Engineer: The target is a Clan AA aspartic protease from Bacteroidota, possibly a single domain of it: MNPVQSTADFLTSRGYVAIPVRQNIAGHLLVGATLNDVEGVYILDSGAGRTVIDATRLDLLKLKLNHEEAEATGGGFGGHGVENVPFYGNTLKLGSFTLEDLPVAVMPLSTAWESLAQVGAYEELYGIIGVDVLKAGSALVDFDSMTLYLKQP

The starting minibinder is: SRRERETRGNGKYLFIVLRVKMRRARRRGDRDALEEVLERVEDQLEKFEEMLAKEEDEGIREIIRELISLFRELREETRRALQ

Structure prediction before any mutation:
């Protein structure tokens, strides 16, 4: 008998998917995700306005570039300057939660990874999942259970 | 390897950025922007050639040669746009 409904039971009954997260020694939340059918590990960062992919992973992640849209935008992805090229048409999955046609920014993240290495927190990371995904899934993070909850839109 | 992945990825990223800038400038008839792209491409080619001269790892050398080939094509495309 469970007289008090757990957070997991309450949220999953309302269509949320429960996704495990972990925290590394540097304090970052990490999550497994699949981008374009490639599994990888990502930092969750509500301070990042856009989901960002490490430029060194372009070929591995089979990023889909729409050259015509990139040429027509007149600037970089997310308004951060002309050095950013958006990659459109991506499919991101976290557990059964799925976003299709996700635009992502691509940029070199080697400096960020080196900073993690300096504090002993290095691991193979593919990018940073930002507010664009978190808002699309009405995200909730339960730090007691270390669980990310996302609702399919 | 990590060095190979980073060299190729960072080089391809920069190539894509500069090609997008060139095509936008060409479409708009923006000669000043085309000249800026050309300068950046030529500067990067010099850097790649210096890197190739110093690099001993054959896998990295092959990647640098591939990048040089891409940037040489972009240089020619940019030069044609300026004619």
């Amino acid at each position: 008998m469970n007289p008090v409904q757990s957070t997991a039971d309450f949220l999953t009954s309302r269509g949320y998917v429960a996704i495990p997260v972990r925290q590394n020694i540097a304090g970052h939340l990490l999550v497994g995700a699949t981008l374009n059918d490639v599994e990888g590990v990502y930092i969750l960062d509500s301070g990042a306005g856009r989901t960002v992919i490490d430029a060194t992973r372009l070929d591995l992640l089979k990023l889909k570039l729409n050259h015509e849209e990139a040429e027509a935008t007149g600037g970089g992805f997310g308004g951060h300057g002309v050095e950013n090229v958006p990659f459109y048409g991506n499919t991101l999955k976290l557990g059964s939660f799925t976003l299709e046609d996700l635009p992502v920014a691509v940029m070199p993240l080697s400096t960020a990874w080196e900073s993690l290495a300096q504090v002993g927190a290095y691991e193979e990371l593919y990018g940073i999942i930002g507010v664009d995904v978190l808002k699309a899934g009405s995200a909730l993070v339960d730090f007691d259970s270390m669980t990310l909850y996302l609702k399919q839109p | 390897s990590r060095r190979e992945r980073e060299t190729r990825g960072n080089g391809k990223y920069l190539f894509i950025v500069l090609r997008v800038k060139m095509r936008r400038a060409r479409r708009r008839g923006d000669r000043d922007a085309l000249e800026e792209v050309l300068e950046r491409v030529e500067d990067q080619l010099e850097k790649f050639e210096e890197m190739l001269a110093k690099e001993e790892d054959e896998g990295i050398r092959e990647i640098i040669r591939e990048l040089i080939s891409l940037f040489r094509e972009l240089r020619e495309e940019t030069r044609r746009a300026l004619q």

Analyst: All structures and effects of sequence changes here are inferred from computer predictions, not measured.

Engineer: What do R8Y and R24E do to the starting binder?

Analyst: Predicted binding is reduced, so the starting design stays. In the binder's first helix, R8 only grazes target D59, while R24 rests against target G74. The variant cannot be placed reliably on the target. Losing positive charge near an acidic surface may hurt, but the two effects cannot be separated.

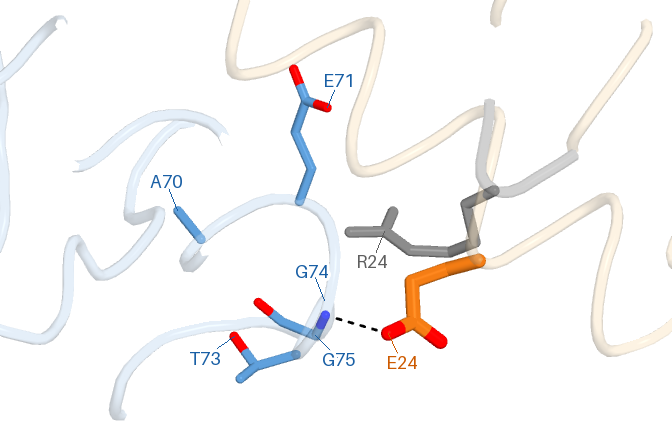
R24E is shown near target E71, T73 and G74, with the old side chain gray, the new one orange and target residues blue. These views use one predicted model apiece and draw its polar contacts as dashes; the text counts only contacts that most of the models share.

Engineer: How about R2E, Y13W and G59K?

Analyst: They improve predicted binding, and all three are carried forward. Like the tyrosine, binder W13 lies against target A55, V106, M107 and P108, but its backbone hydrogen-bond partner shifts from target E83 to V106. The larger ring plausibly suits this hydrophobic patch, though the credit is shared. Binder position 2 loosens its contact with target Y122, and position 59, in the third helix, makes no lasting contact.

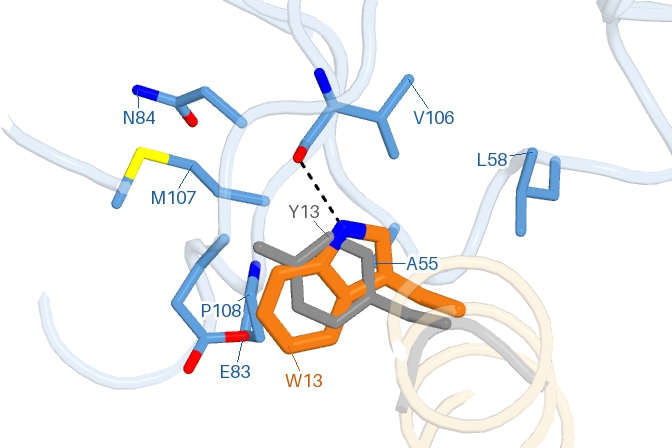
Y13W is shown with target A55, E83, V106, M107 and P108.

Engineer: What if the best design so far takes R5W?

Analyst: Predicted binding falls sharply, and arginine stays. Binder R5 lies against target R57 despite their like charges, yet removing that apparent repulsion leaves no dependable model of the complex. This polar spot may accommodate a flexible chain better than a bulky ring.

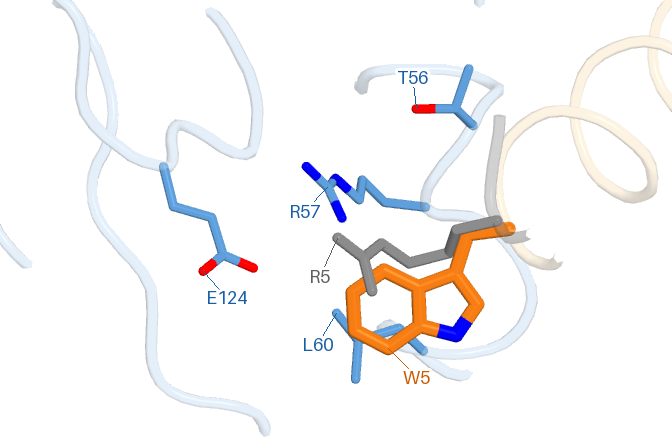
R5W is shown near target T56, R57, L60 and E124.

Engineer: And R23E by itself?

Analyst: It reduces predicted binding and is dropped. Binder R23 sits against target E71, and with glutamate there the binding arrangement becomes uncertain. Repulsion between the two acidic side chains is a likely cause.

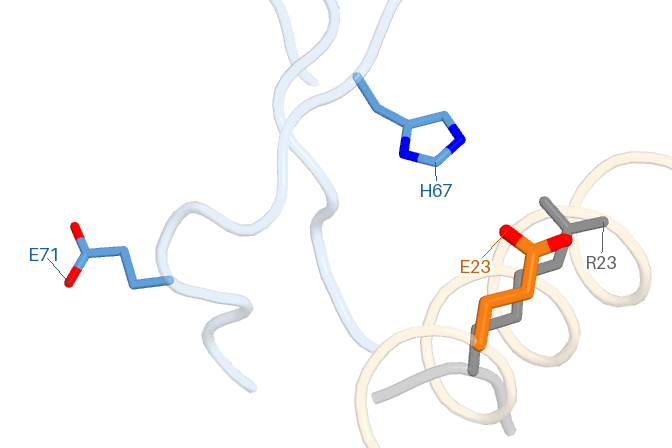
R23E is shown beside target H67 and E71.

Engineer: What comes of N10E with V17L?

Analyst: Predicted binding improves, and the pair joins the best design so far. Binder position 10 still touches target P108, and position 17 still touches target E83 and V85. Nearby, binder W13 takes up contact with target V85 as binder V20 loses it. Binder I16 reaches target L65, and binder K21 hydrogen-bonds to the backbone of target G74. The longer leucine may help seat the helix, though neither substitution is tested alone.

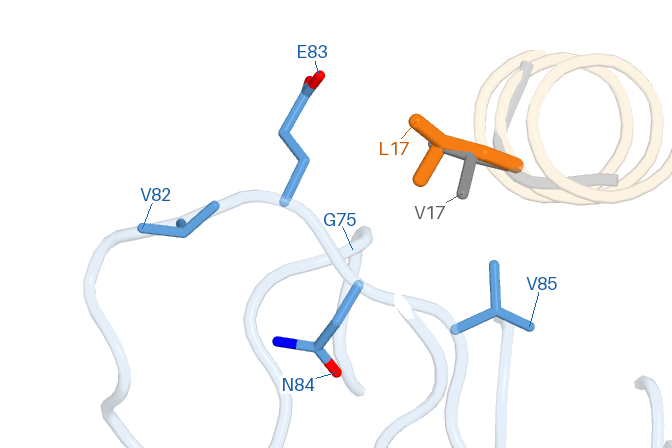
V17L is shown with target E83, N84 and V85.

Engineer: Suppose we combine V20Y and R24K.

Analyst: That brings a large reduction in predicted binding, so neither is kept. Binder V20 nestles against target A70 and E71, while binder R24 hydrogen-bonds to the backbone of target E71 and A72. The variant has no trustworthy placement. Tyrosine might crowd the valine's space, or lysine might miss those bonds; this trial cannot say which.

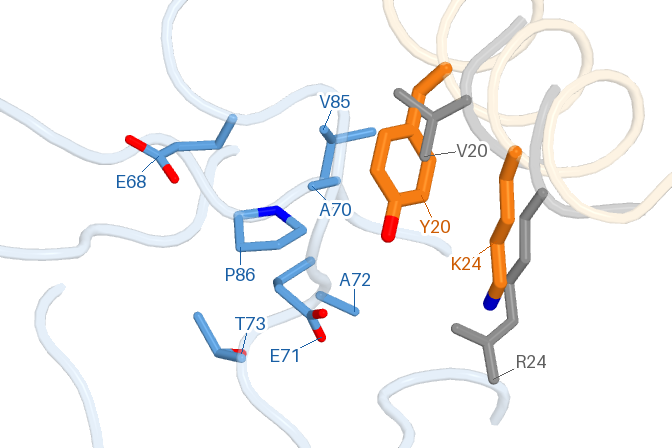
V20Y and R24K are shown near target A70, E71, A72 and T73.

Engineer: What about K47E, in the binder's second helix?

Analyst: Predicted binding is greatly reduced, and lysine stays. Neither side chain makes steady contact with the target, although binder R24 loses its hydrogen bond to the backbone of target A72. The contacts do not account for so large a drop.

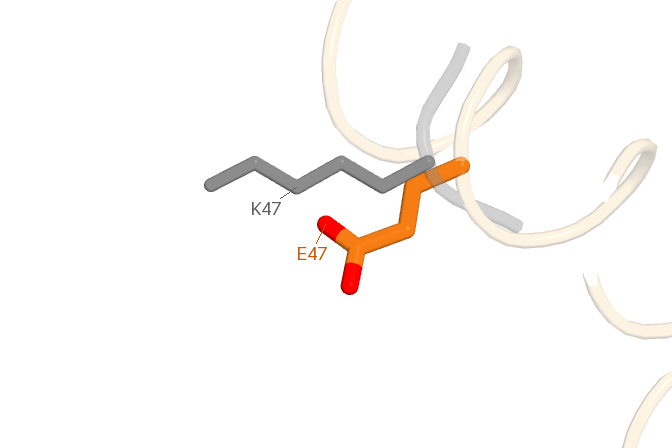
K47E is shown with no target residue close enough to draw.

Engineer: How does the binder fare with W13K, R24H and R40N?

Analyst: Its predicted binding drops steeply, and the set is discarded. These replace the ring covering the target's patch around V106, the arginine bonded to the target backbone at E71 and A72, and the arginine forming a salt bridge from the second helix to target E83. Any could matter, and the new complex is too uncertain to tell.

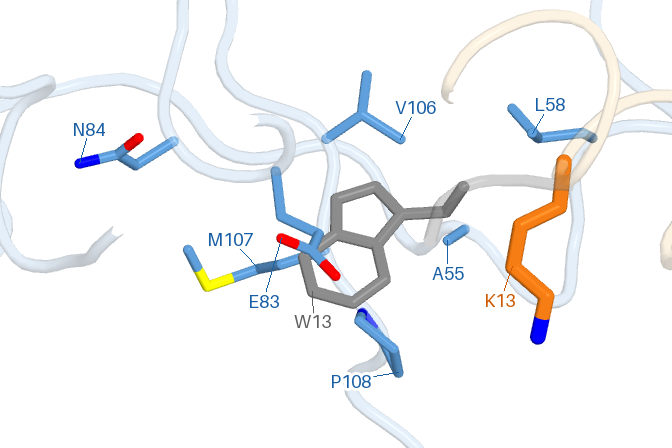
W13K is shown with target A55, V106, M107 and P108.

Engineer: And R24H paired with R27W?

Analyst: There is a large loss of predicted binding, so both arginines remain. Binder R27 forms a salt bridge with target E71, which tryptophan cannot do. Histidine is shorter than R24 and mostly uncharged, so it may not reach the same target backbone. No reliable structure emerges to confirm either idea.

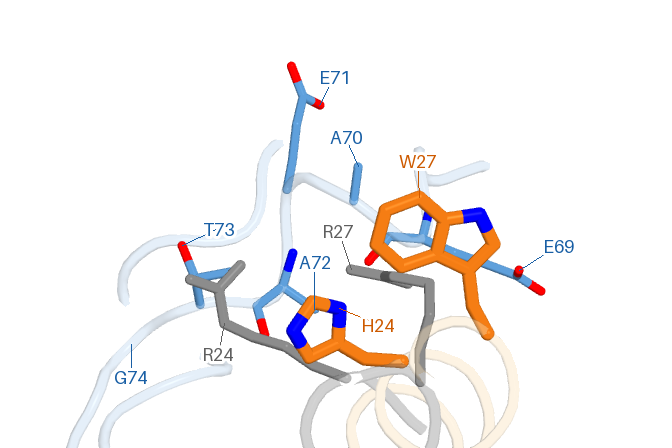
R24H and R27W are shown near target E71, A72, T73 and G74.

Engineer: What happens with E10R and L17A?

Analyst: Predicted binding is much reduced, and the best design so far stands. Binder E10 lies against target P108, and binder L17 against target E83 and V85. The variant finds no convincing fit. Alanine probably leaves a gap, though the charge reversal at position 10 could also contribute.

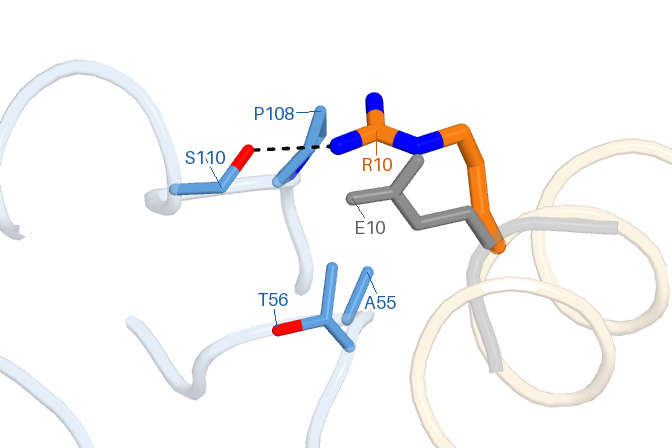
E10R is shown near target A55, T56, P108 and S110.

Engineer: What do R23Y and R40M give?

Analyst: They cut predicted binding heavily and are not kept. Binder R23 hydrogen-bonds to target H67 and touches target E71, while binder R40 pairs with target E83. The variant's position is unresolved, perhaps because both substitutions remove a positive charge facing a glutamate.

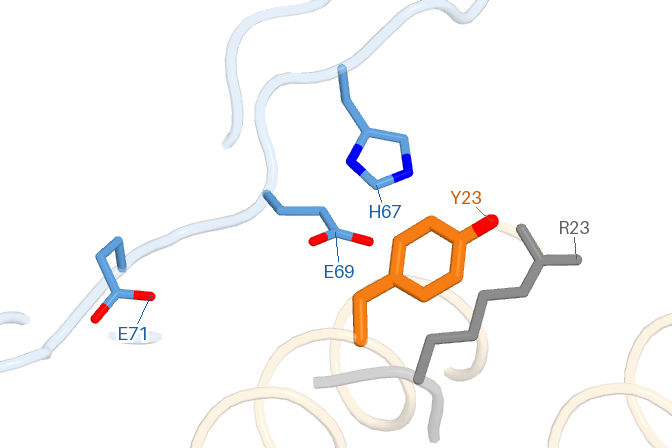
R23Y is shown beside target H67, E69 and E71.

Engineer: How about R5Q with K12Y?

Analyst: Predicted binding declines markedly, so both are dropped. Binder R5 rests on target T56 and R57, and binder K12 touches target L58 and forms a salt bridge with target D59. Glutamine shortens the reach and tyrosine removes the charge pairing, but without a credible complex the cause stays open.

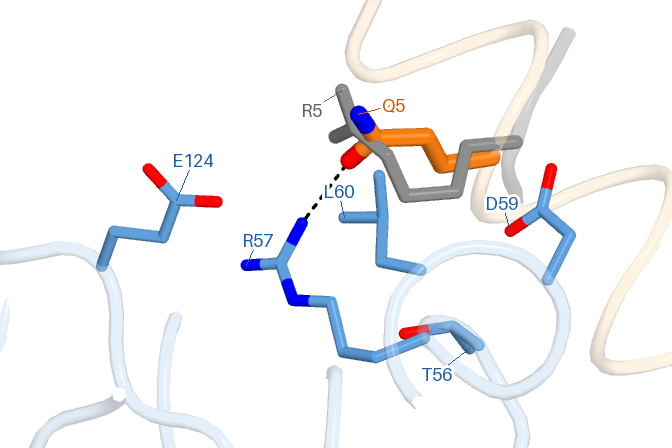
R5Q is shown near target T56, R57 and D59.

Engineer: What is the effect of E6N and F15V?

Analyst: Predicted binding is improved, and both carry forward. Binder position 6 touches target T56 before and after, while position 15 has no steady contact. Binder R19 and R23 now lie against target H67, but binder K21 and R24 lose hydrogen bonds to the backbone of target G74 and A72, respectively. The helix may settle differently; the contacts give no clear reason for the gain.

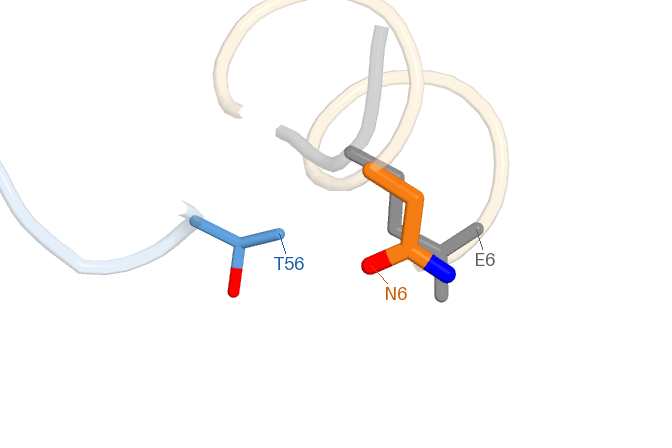
E6N is shown beside target T56.

Engineer: And changing that position again, with N6I plus I68L?

Analyst: The pair improves predicted binding and becomes part of the best design so far. Binder position 6 moves its contact from target T56 to S110. Binder R5 gains a hydrogen bond to target T56, and binder E10 one to the backbone of target S110, while binder K12 loses its salt bridge to target D59. Isoleucine may position this end of the helix better, but binder L68, away from the interface in the third helix, could also contribute.

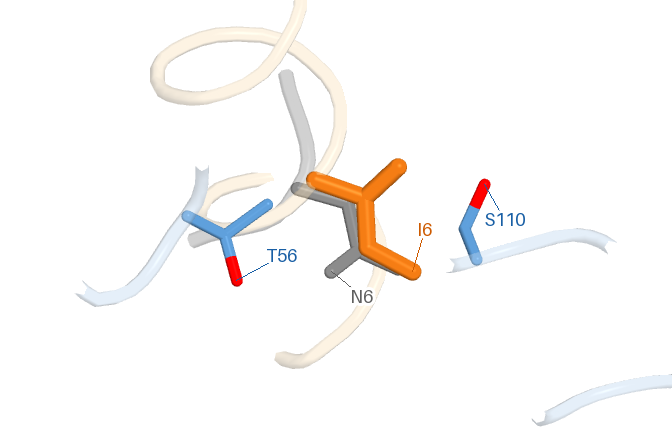
N6I is shown with target T56 and S110.

Engineer: What does W13Q do alone?

Analyst: Predicted binding is greatly reduced, so tryptophan stays. Glutamine keeps the hydrogen bond to the backbone of target V106 and still touches target A55, V85 and V106, but loses target E83, M107 and P108. Since the bond survives, the ring's broad nonpolar surface seems to be what matters.

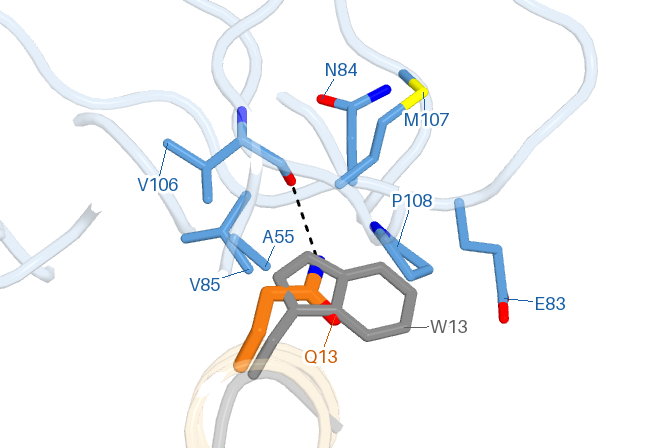
W13Q is shown with target A55, V85, V106, M107 and P108.

Engineer: And R24K alone?

Analyst: It improves predicted binding and is kept. By now binder R24 hydrogen-bonds to the backbone of target A70 and touches target G74; lysine instead bonds to the backbone of target T73. Its compact charged tip may suit that loop. This points toward V20Y as the trouble in the earlier pairing, although the surrounding design has since changed.

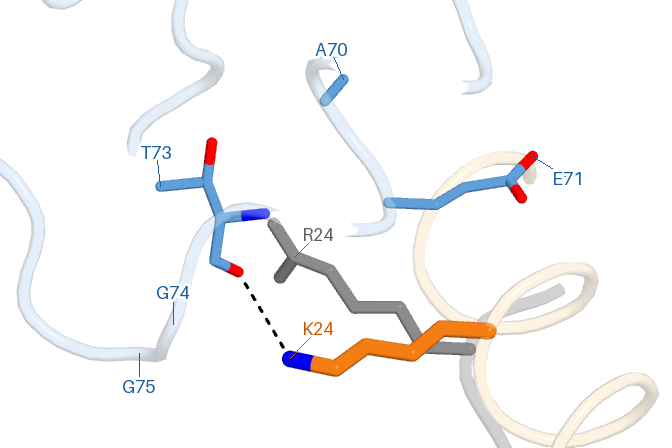
R24K is shown near target A70, T73 and G74.

Engineer: What about R5Y, I6Y and V20I together?

Analyst: Predicted binding falls a long way, and none is retained. Binder Y5 loses the hydrogen bond to target T56 and only brushes its neighbors. Binder Y6 touches target T56 and S110, but binder E10 loses its bond to the S110 backbone. Binder I20 keeps target A70 and loses target E71. The disrupted hydrogen bonds may explain the drop, though no single substitution can be blamed.

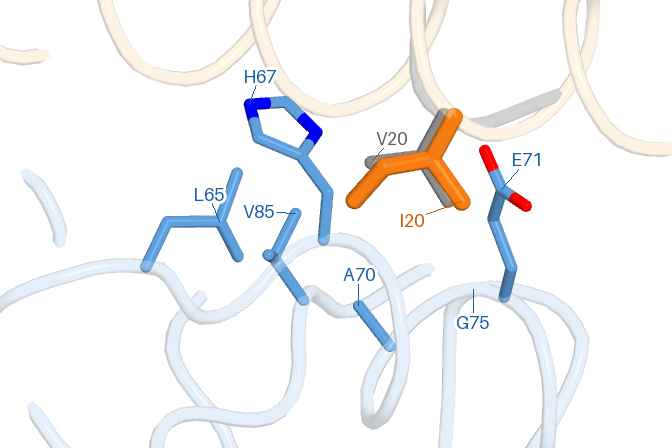
V20I is shown near target A70, E71 and V85.

Engineer: How do E2Y and R19D fare?

Analyst: They reduce predicted binding substantially and are set aside. Binder position 2 loses its faint contact with target Y122. Binder R19 lies against target H67, which the short aspartate hardly reaches, and binder R5 loses its hydrogen bond to target T56. Lost reach and added negative charge are plausible causes, but remain entangled with E2Y.

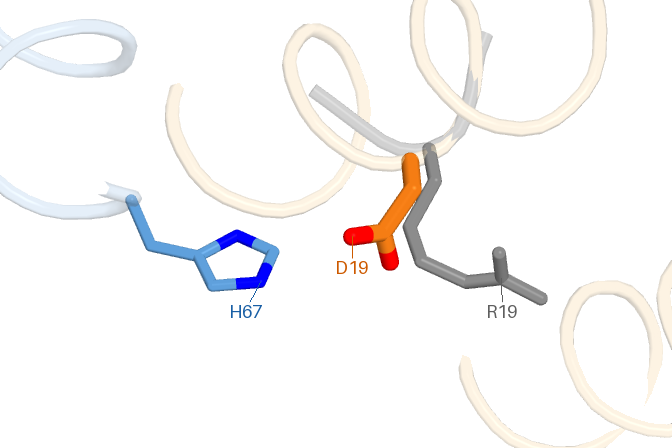
R19D is shown beside target H67.

Engineer: What follows from E10Q with R27Y?

Analyst: Predicted binding is sharply reduced, leaving the best design so far in place. Despite the nearby negative charge of target D54, binder E10 hydrogen-bonds to both the side chain and backbone of target S110. Glutamine may accept those bonds less well, and tyrosine cannot replace binder R27's salt bridge to target E71. The variant's placement is too doubtful to distinguish these.

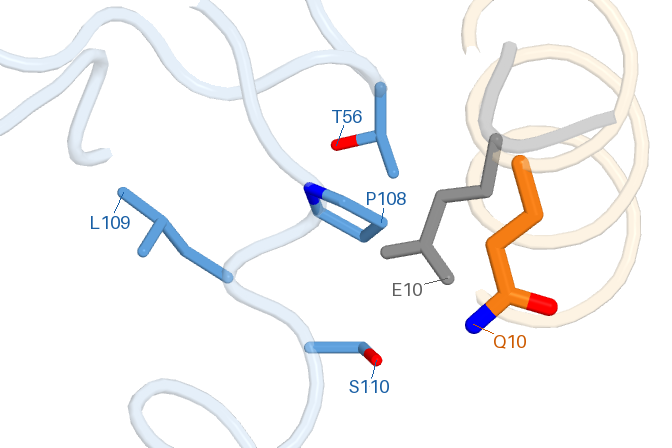
E10Q is shown with target T56, P108 and S110.

Engineer: Which design is best overall?

Analyst: The one reached with R24K alone, which also carries R2E, E6I, N10E, Y13W, F15V, V17L, G59K and I68L relative to the start. Its predicted binding is greatly improved, and its interface is modelled with confidence.

Its sequence is: SERERITRGEGKWLVILLRVKMRKARRRGDRDALEEVLERVEDQLEKFEEMLAKEEDEKIREIIRELLSLFRELREETRRALQ

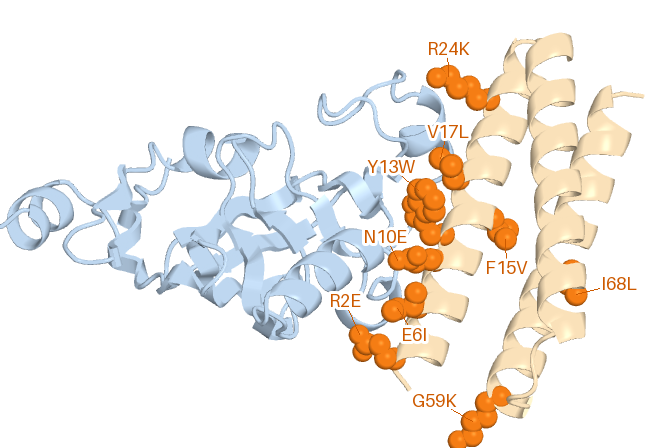
The final complex is shown with the target pale blue, the binder pale orange and side chains that differ from the start as orange spheres.

Engineer: So what does this target want from a binder?

Analyst: The predictions favor a helix with a hydrophobic center. Binder W13 covers target A55, V85 and V106 through P108, supported by aliphatic side chains: binder I16 on target L65 and V85, binder L17 on target E83 and V85, and a small binder V20 on target A70 and E71.

At one end, they favor binder R5 hydrogen-bonding to target T56, with binder I6 and E10 meeting target S110. At the other, they favor long, positive side chains: binder R19 against target H67, binder R23 and R27 paired with target E71, binder K21 and R40 paired with target E83, and binder K24 reaching the backbone of target T73.

Single substitutions argue against glutamine at binder position 13, tryptophan at 5, and glutamate at 23 or even at 47, outside the interface. Combined ones suggest, less firmly, avoiding a larger side chain at 20, a tiny one at 17, or loss of positive charge at 19, 24, 27 and 40.